# Mutating a minibinder against an IclR helix-turn-helix protein

The target was an IclR helix-turn-helix domain-containing protein from Oxalobacteraceae.

Target sequence: MGTVEDYIFGSSGLHDRFFATTEILAKLVSSAPRSVSITQLEEATGRPAKELSKLCASLTRASLLRPDPQAPGRWLLTCEASMVTLEDVFRCVLAEHQGRSKSASKHPAERVPNDVDLLMMQAMIAINQSVFKHLRQFSLDRLKISAAGMFPTPRHTMQGAFAERAFDVAFT

Starting binder: NPVKKYFRKFAKFMLFLFRLFFKLSKNSSSGSNSDLAREFAEFFRDLFRKFLELLRKLRKLRKN

Computed backbone of the complex, before any changes:
Amino acid sequence: MGTVEDYIFGSSGLHDRFFATTEILAKLVSSAPRSVSITQLEEATGRPAKELSKLCASLTRASLLRPDPQAPGRWLLTCEASMVTLEDVFRCVLAEHQGRSKSASKHPAERVPNDVDLLMMQAMIAINQSVFKHLRQFSLDRLKISAAGMFPTPRHTMQGAFAERAFDVAFT
Amino acid sequence: NPVKKYFRKFAKFMLFLFRLFFKLSKNSSSGSNSDLAREFAEFFRDLFRKFLELLRKLRKLRKN
Repeated sequence: MGTVEDYIFGSSGLHDRFFATTEILAKLVSSAPRSVSITQLEEATGRPAKELSKLCASLTRASLLRPDPQAPGRWLLTCEASMVTLEDVFRCVLAEHQGRSKSASKHPAERVPNDVDLLMMQAMIAINQSVFKHLRQFSLDRLKISAAGMFPTPRHTMQGAFAERAFDVAFT
Repeated sequence: NPVKKYFRKFAKFMLFLFRLFFKLSKNSSSGSNSDLAREFAEFFRDLFRKFLELLRKLRKLRKN
């Protein structure tokens, strides 16, 4: 297990890769047992085909996906959606992220840790444990898109951006 | 300041989780929406509680 920063407080790139991966997996879960093409993933996610191809390749290396033997260029889940959790997905994405930017992220201690450093470490360990505890409770079968299609879901992008802006102001 | 760095990262992670929750609630069947919302509320509350405890402890150290 790497540093706490490498797990839950990783770069924006790590979080975006995890989110993109959940979007890919949601499409695969909803389409099962039918395989899914890059074009279908583009339509479902709105992401560029190059990005999606790279993610599918990394998910195949992690054994979460497999290519459809009957249809080249299409992907399938490797196992039942109910047997894979968001913790499993996060660990796959984290391992790939560390492999791409593998550096001495476990840097030698430059100085003796003080009381603040120790409190930060303890808190980050506890937060990290809590994140994984909750992620392991969400299996992939919960990503299935409802066929009932009901009310339009309220847009929350404005609130999300507003909350981050307000948070930044409070701490600058 | 390492405390401000961690707080900013935590805030970004919380916003990421909110986006994830929104996605999952949009995808779920009607029968499971209340359970999903409750589980995410507990998730957010648990994380927020732990973060606030860190801030409380840090404030005590800085008030020497």

All structures and binding outcomes here were predicted by computation, and none was measured.

## Step 1: F to V at position 7, F to K at position 43, L to W at position 54

In the binder's first helix, F7 had no stable contact. In its second, F43 rested on target V131 and H134, and L54 on target L119, M120 and A123. Predicted binding was reduced, so the starting design remained the current lead. The variant could not be placed reliably, perhaps because charge or bulk disrupted hydrophobic packing.

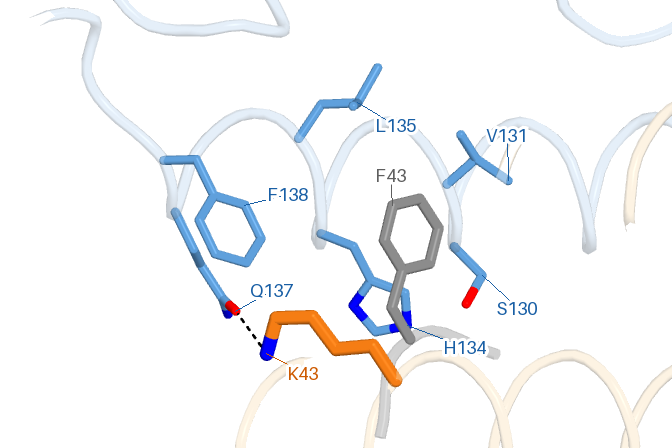
F to K at position 43 near target V131 and H134, with the old side chain gray, the new orange and target residues blue. Dashes in these pictures mark polar contacts in a single prediction; the text counts only contacts that most of the models share.

## Step 2: F to L at position 40

Binder F40 lay against target F138. This mutation reduced predicted binding and was dropped. Leucine made no lasting contact, and the binder shifted, losing its hydrogen bond to target H134. The larger ring may have steadied this arrangement.

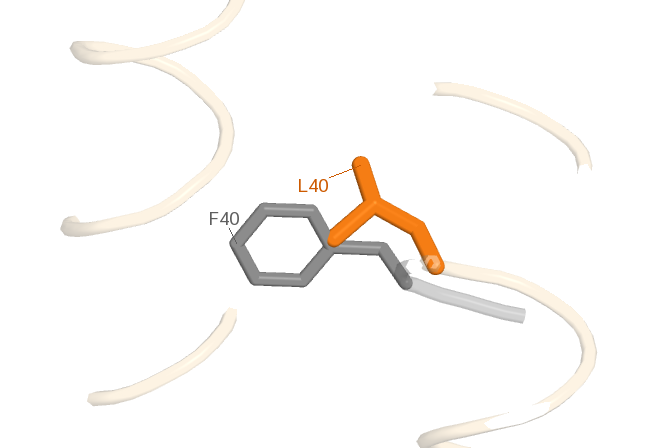
F to L at position 40, with no target residue close enough to draw.

## Step 3: K to M at position 4, R to E at position 8, L to K at position 20, L to M at position 58

Binder K4 and R8 had no consistent partners, L20 grazed target F18, F19, T22 and L86, and L58 met target V116. Predicted binding was greatly reduced, and the set was discarded. No dependable pose emerged. Lysine beside a largely nonpolar patch was one possible cause.

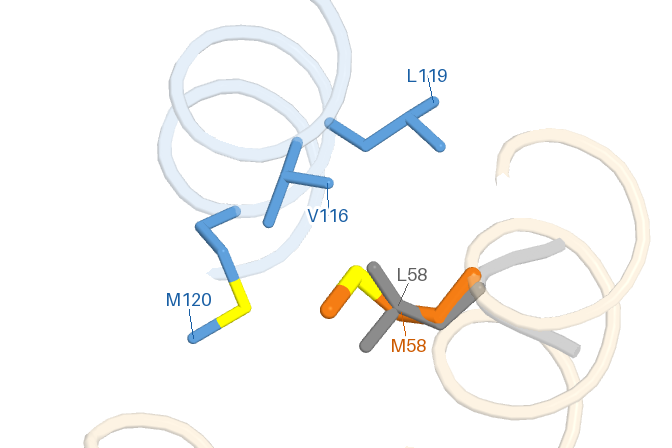
L to M at position 58 near target V116, L119 and M120.

## Step 4: L to S at position 15

Binder L15 had no regular contact with the target. Predicted binding was essentially unchanged, and the current lead stayed. The pose moved, but serine also found no steady partner, suggesting this side chain mattered little.

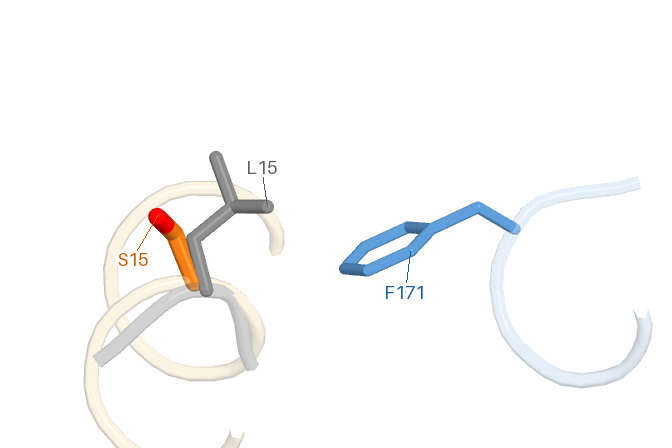
L to S at position 15, with target F171.

## Step 5: L to F at position 24, L to D at position 36

Binder L24 touched target L143, and binder L36 touched target F138. The pair reduced predicted binding and was not kept. F24 additionally reached target L86, F138 and R142, while D36 formed a salt bridge with that arginine. These gains may not have offset losing leucine's packing and a hydrogen bond to target H134.

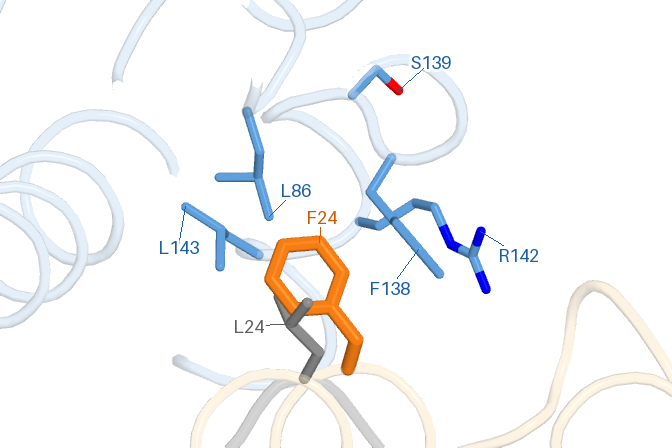
L to F at position 24 near target L86, F138, R142 and L143.

## Step 6: K to L at position 23

Binder K23 lay against target F19 and formed a salt bridge with target E23. Predicted binding improved, making this the current lead. Leucine touched both residues and added target T22, while binder L20 settled onto target F18. Nonpolar packing here was apparently worth more than the charge pair.

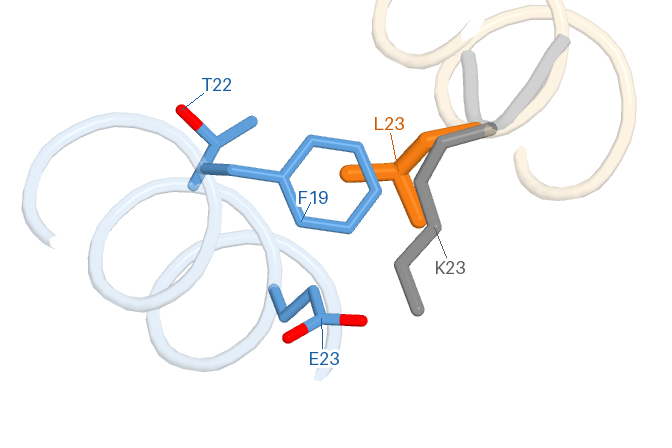
K to L at position 23 beside target F19, T22 and E23.

## Step 7: N to H at position 27, S to A at position 34

Binder N27 touched target A26 and I145, with backbone hydrogen bonds to target K144 and I145. Binder S34 had no steady partner. Together the mutations improved predicted binding and were carried forward. H27 rested on target A26 and L143, while A34 stayed free. Either the ring's packing or alanine's preference for helices could have helped.

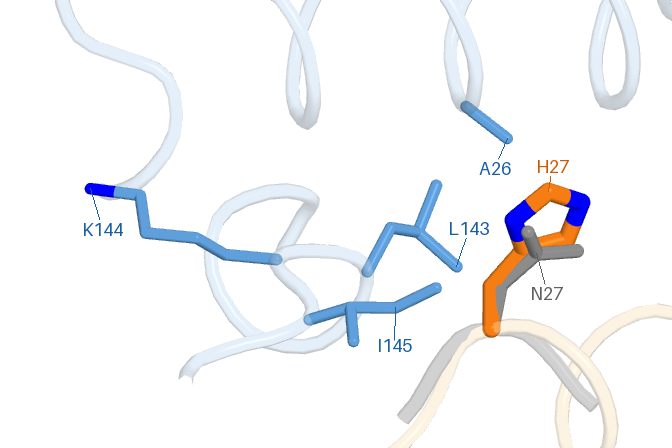
N to H at position 27 near target A26, L143, K144 and I145.

## Step 8: E to H at position 42, K to R at position 50

Binder E42 touched target H134, and binder K50 lay across target A126, I127 and S130. Predicted binding was sharply reduced, so neither was kept. H42 lost contact, R50 retained only target A126, and binder D46 lost its hydrogen bond to target H134. Weaker attachment of the second helix was a plausible cause.

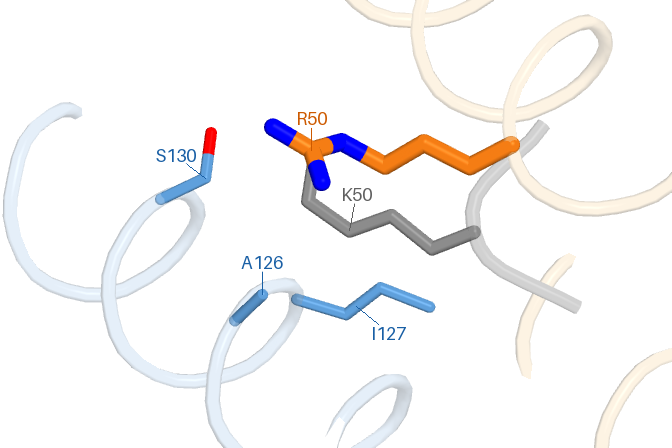
K to R at position 50 near target A126, I127 and S130.

## Step 9: L to V at position 36, E to Q at position 39, D to E at position 46, K to R at position 57

Binder L36 touched target F138, E39 paired with target R142, D46 hydrogen-bonded to target H134, and K57 rested on target L119. The set was dropped after a large reduction in predicted binding. The contacts did not explain this: each position kept its partner, although Q39 replaced a salt bridge with a hydrogen bond, and E46 gained a salt bridge to target K133.

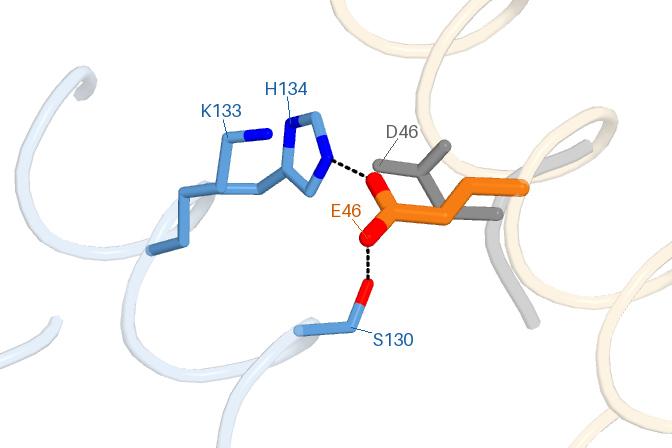
D to E at position 46 near target S130, K133 and H134.

## Step 10: E to Q at position 39

Binder E39 formed a salt bridge with target R142. Alone, this mutation left predicted binding about the same and was not adopted. Glutamine hydrogen-bonded to target Q137 and R142 and touched target F138, apparently compensating for the lost charge.

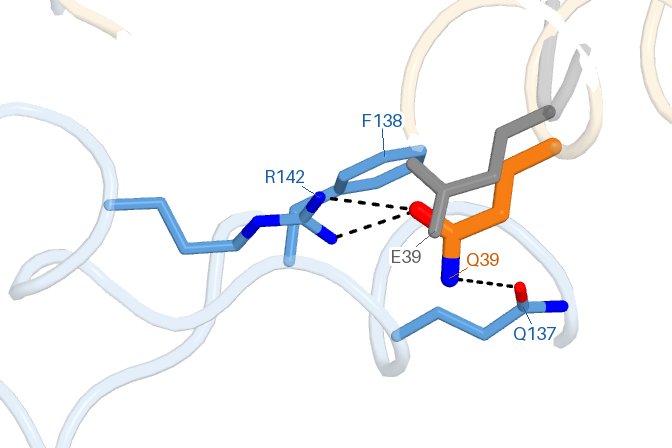
E to Q at position 39 near target Q137, F138 and R142.

## Step 11: L to T at position 54

Binder L54 sat against target L119, M120 and A123. With threonine, predicted binding improved, giving a new current lead. T54 touched only target A123, but binder Y6 also reached that alanine, L58 met target L119, and D46 paired with target K133. A smaller side chain probably let its neighbors settle closer.

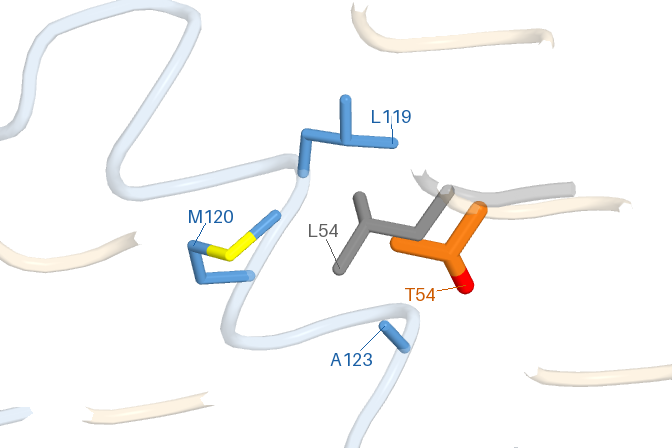
L to T at position 54 near target L119, M120 and A123.

## Step 12: R to F at position 19, L to M at position 24, F to L at position 43, K to Y at position 50

Binder R19 touched target F19 near the like-charged target R47, and L24 met target L86. Binder F43 covered target V131 and H134, while K50 spanned target A126, I127 and S130. Predicted binding was heavily reduced, and the current lead stood. The first three positions kept their partners, but Y50 held only target A126, and the salt bridge to target K133 vanished. Tyrosine may have fitted poorly, though it was not tested alone.

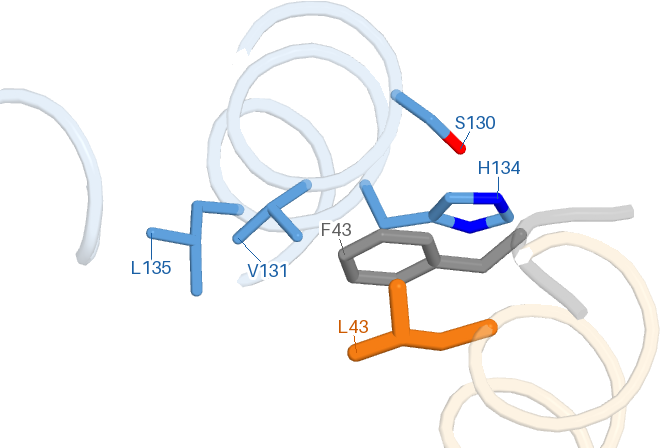
F to L at position 43 near target V131 and H134.

## Step 13: F to Y at position 13

Binder F13 contacted target I8, F9, H15 and V131. Predicted binding barely changed, so phenylalanine stayed. Tyrosine hydrogen-bonded to target N128 and reached target I127 but left target I8 and H15, seemingly an even trade.

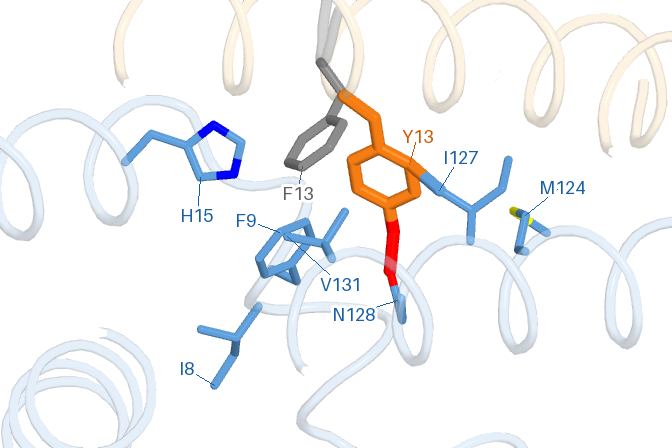
F to Y at position 13 among target I8, F9, H15 and N128.

## Step 14: Y to F at position 6, S to E at position 32, K to I at position 50

Binder Y6 touched target F9, M120, A123 and M124, S32 had no stable partner, and K50 still spanned target A126, I127 and S130. Improved predicted binding made this the current lead. F6 added target I127, I50 held target A126 and I127, and E32 brushed target R142. More hydrophobic cover around target I127 may have helped, though no mutation was isolated.

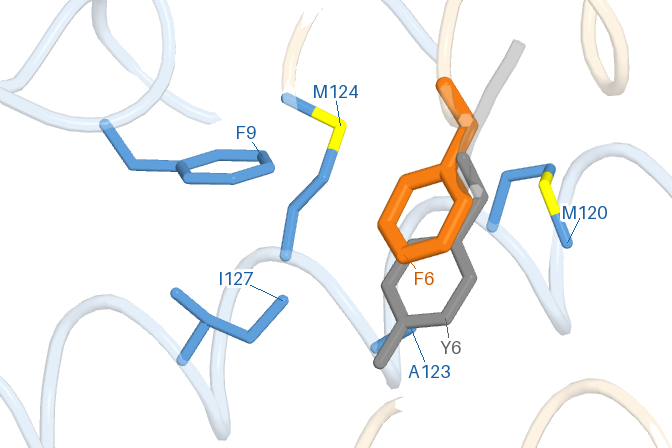
Y to F at position 6 near target F9, M120, A123 and I127.

## Step 15: F to L at positions 13, 16 and 43, D to E at position 46

Binder F13 and F16 shared target I8 and H15, with F13 also touching target F9 and V131, and F16 target F18 and F19. Binder F43 covered target V131 and H134, and D46 bonded to target K133 and H134. Predicted binding improved, and all four were kept.

The leucines retained most partners, E46 bonded to target S130 and K133, and binder L20 and L47 gained target T22 and V131, respectively. Smaller side chains may have seated the helices better. L43 and E46 had each appeared in unfavorable sets, so their individual effects remained uncertain.

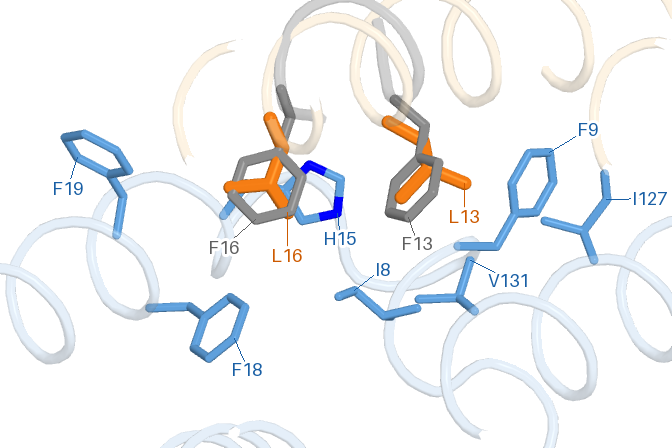
F to L at positions 13 and 16 near target I8, F9, H15 and F18.

## Step 16: L to T at position 24

Binder L24 rested on target F138 and L143. Predicted binding was effectively unchanged, and leucine was retained. Threonine kept both partners, suggesting a smaller residue sufficed, while other contacts along the first helix came and went.

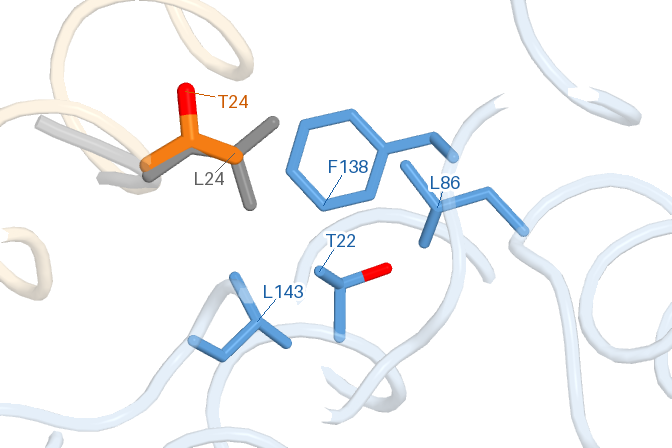
L to T at position 24 near target F138 and L143.

## Step 17: L to W at position 24, H to Y at position 27, L to K at position 36, L to H at position 61

Binder L24 touched target F138 and L143, H27 target A26 and L143, L36 target F138, and L61 target D115, V116 and L119. These mutations reduced predicted binding and were dropped. W24 and Y27 reached more residues, but K36 traded packing for a hydrogen bond to target R142's backbone, and H61 kept only target D115. Lost hydrophobic contacts and a broken salt bridge between binder E32 and target R142 may have outweighed the gains.

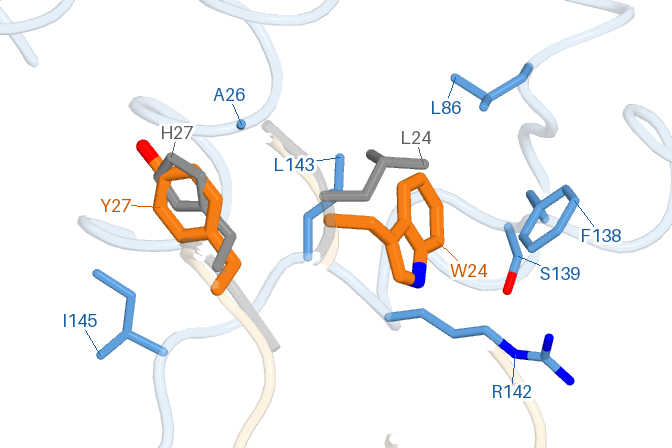
L to W at position 24 and H to Y at position 27 near target A26, L86, F138 and L143.

## What the target wants

The design from step 15 was best overall, with a confidently modeled interface and predicted binding greatly improved over the start.

Final binder: NPVKKFFRKFAKLMLLLFRLFFLLSKHSSSGENADLAREFAELFRELFRIFLETLRKLRKLRKN

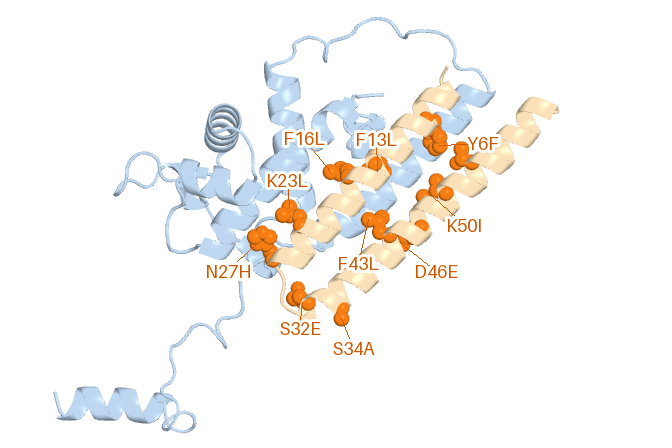
The final complex, with the target pale blue, the binder pale orange and mutated side chains as orange spheres.

The predictions favored a mostly hydrophobic face across both helices. On the binder's first helix, aromatic F6 and F10 covered target F9 and I127, while leucines at 13, 16, 20 and 23 followed the target surface from I8 to E23. Binder L24, H27 and L36 packed around target F138 and L143.

On the second helix, the predictions favored compact side chains: L43, L47, I50 and T54 along target A123 to H134, then L58 and L61 against target V116 and L119. Polar partners suited the edges, with binder E32 and E39 facing target R142, and E46 facing target S130 and K133.

The single mutations argued for leucine at 23, threonine at 54 and keeping phenylalanine at 40. More tentatively, the combined sets argued against bulky residues at 24, 50 and 54, lysine at 20 or 43, and replacing leucine at 36 or 61. Extra contacts alone did not reliably improve predicted binding.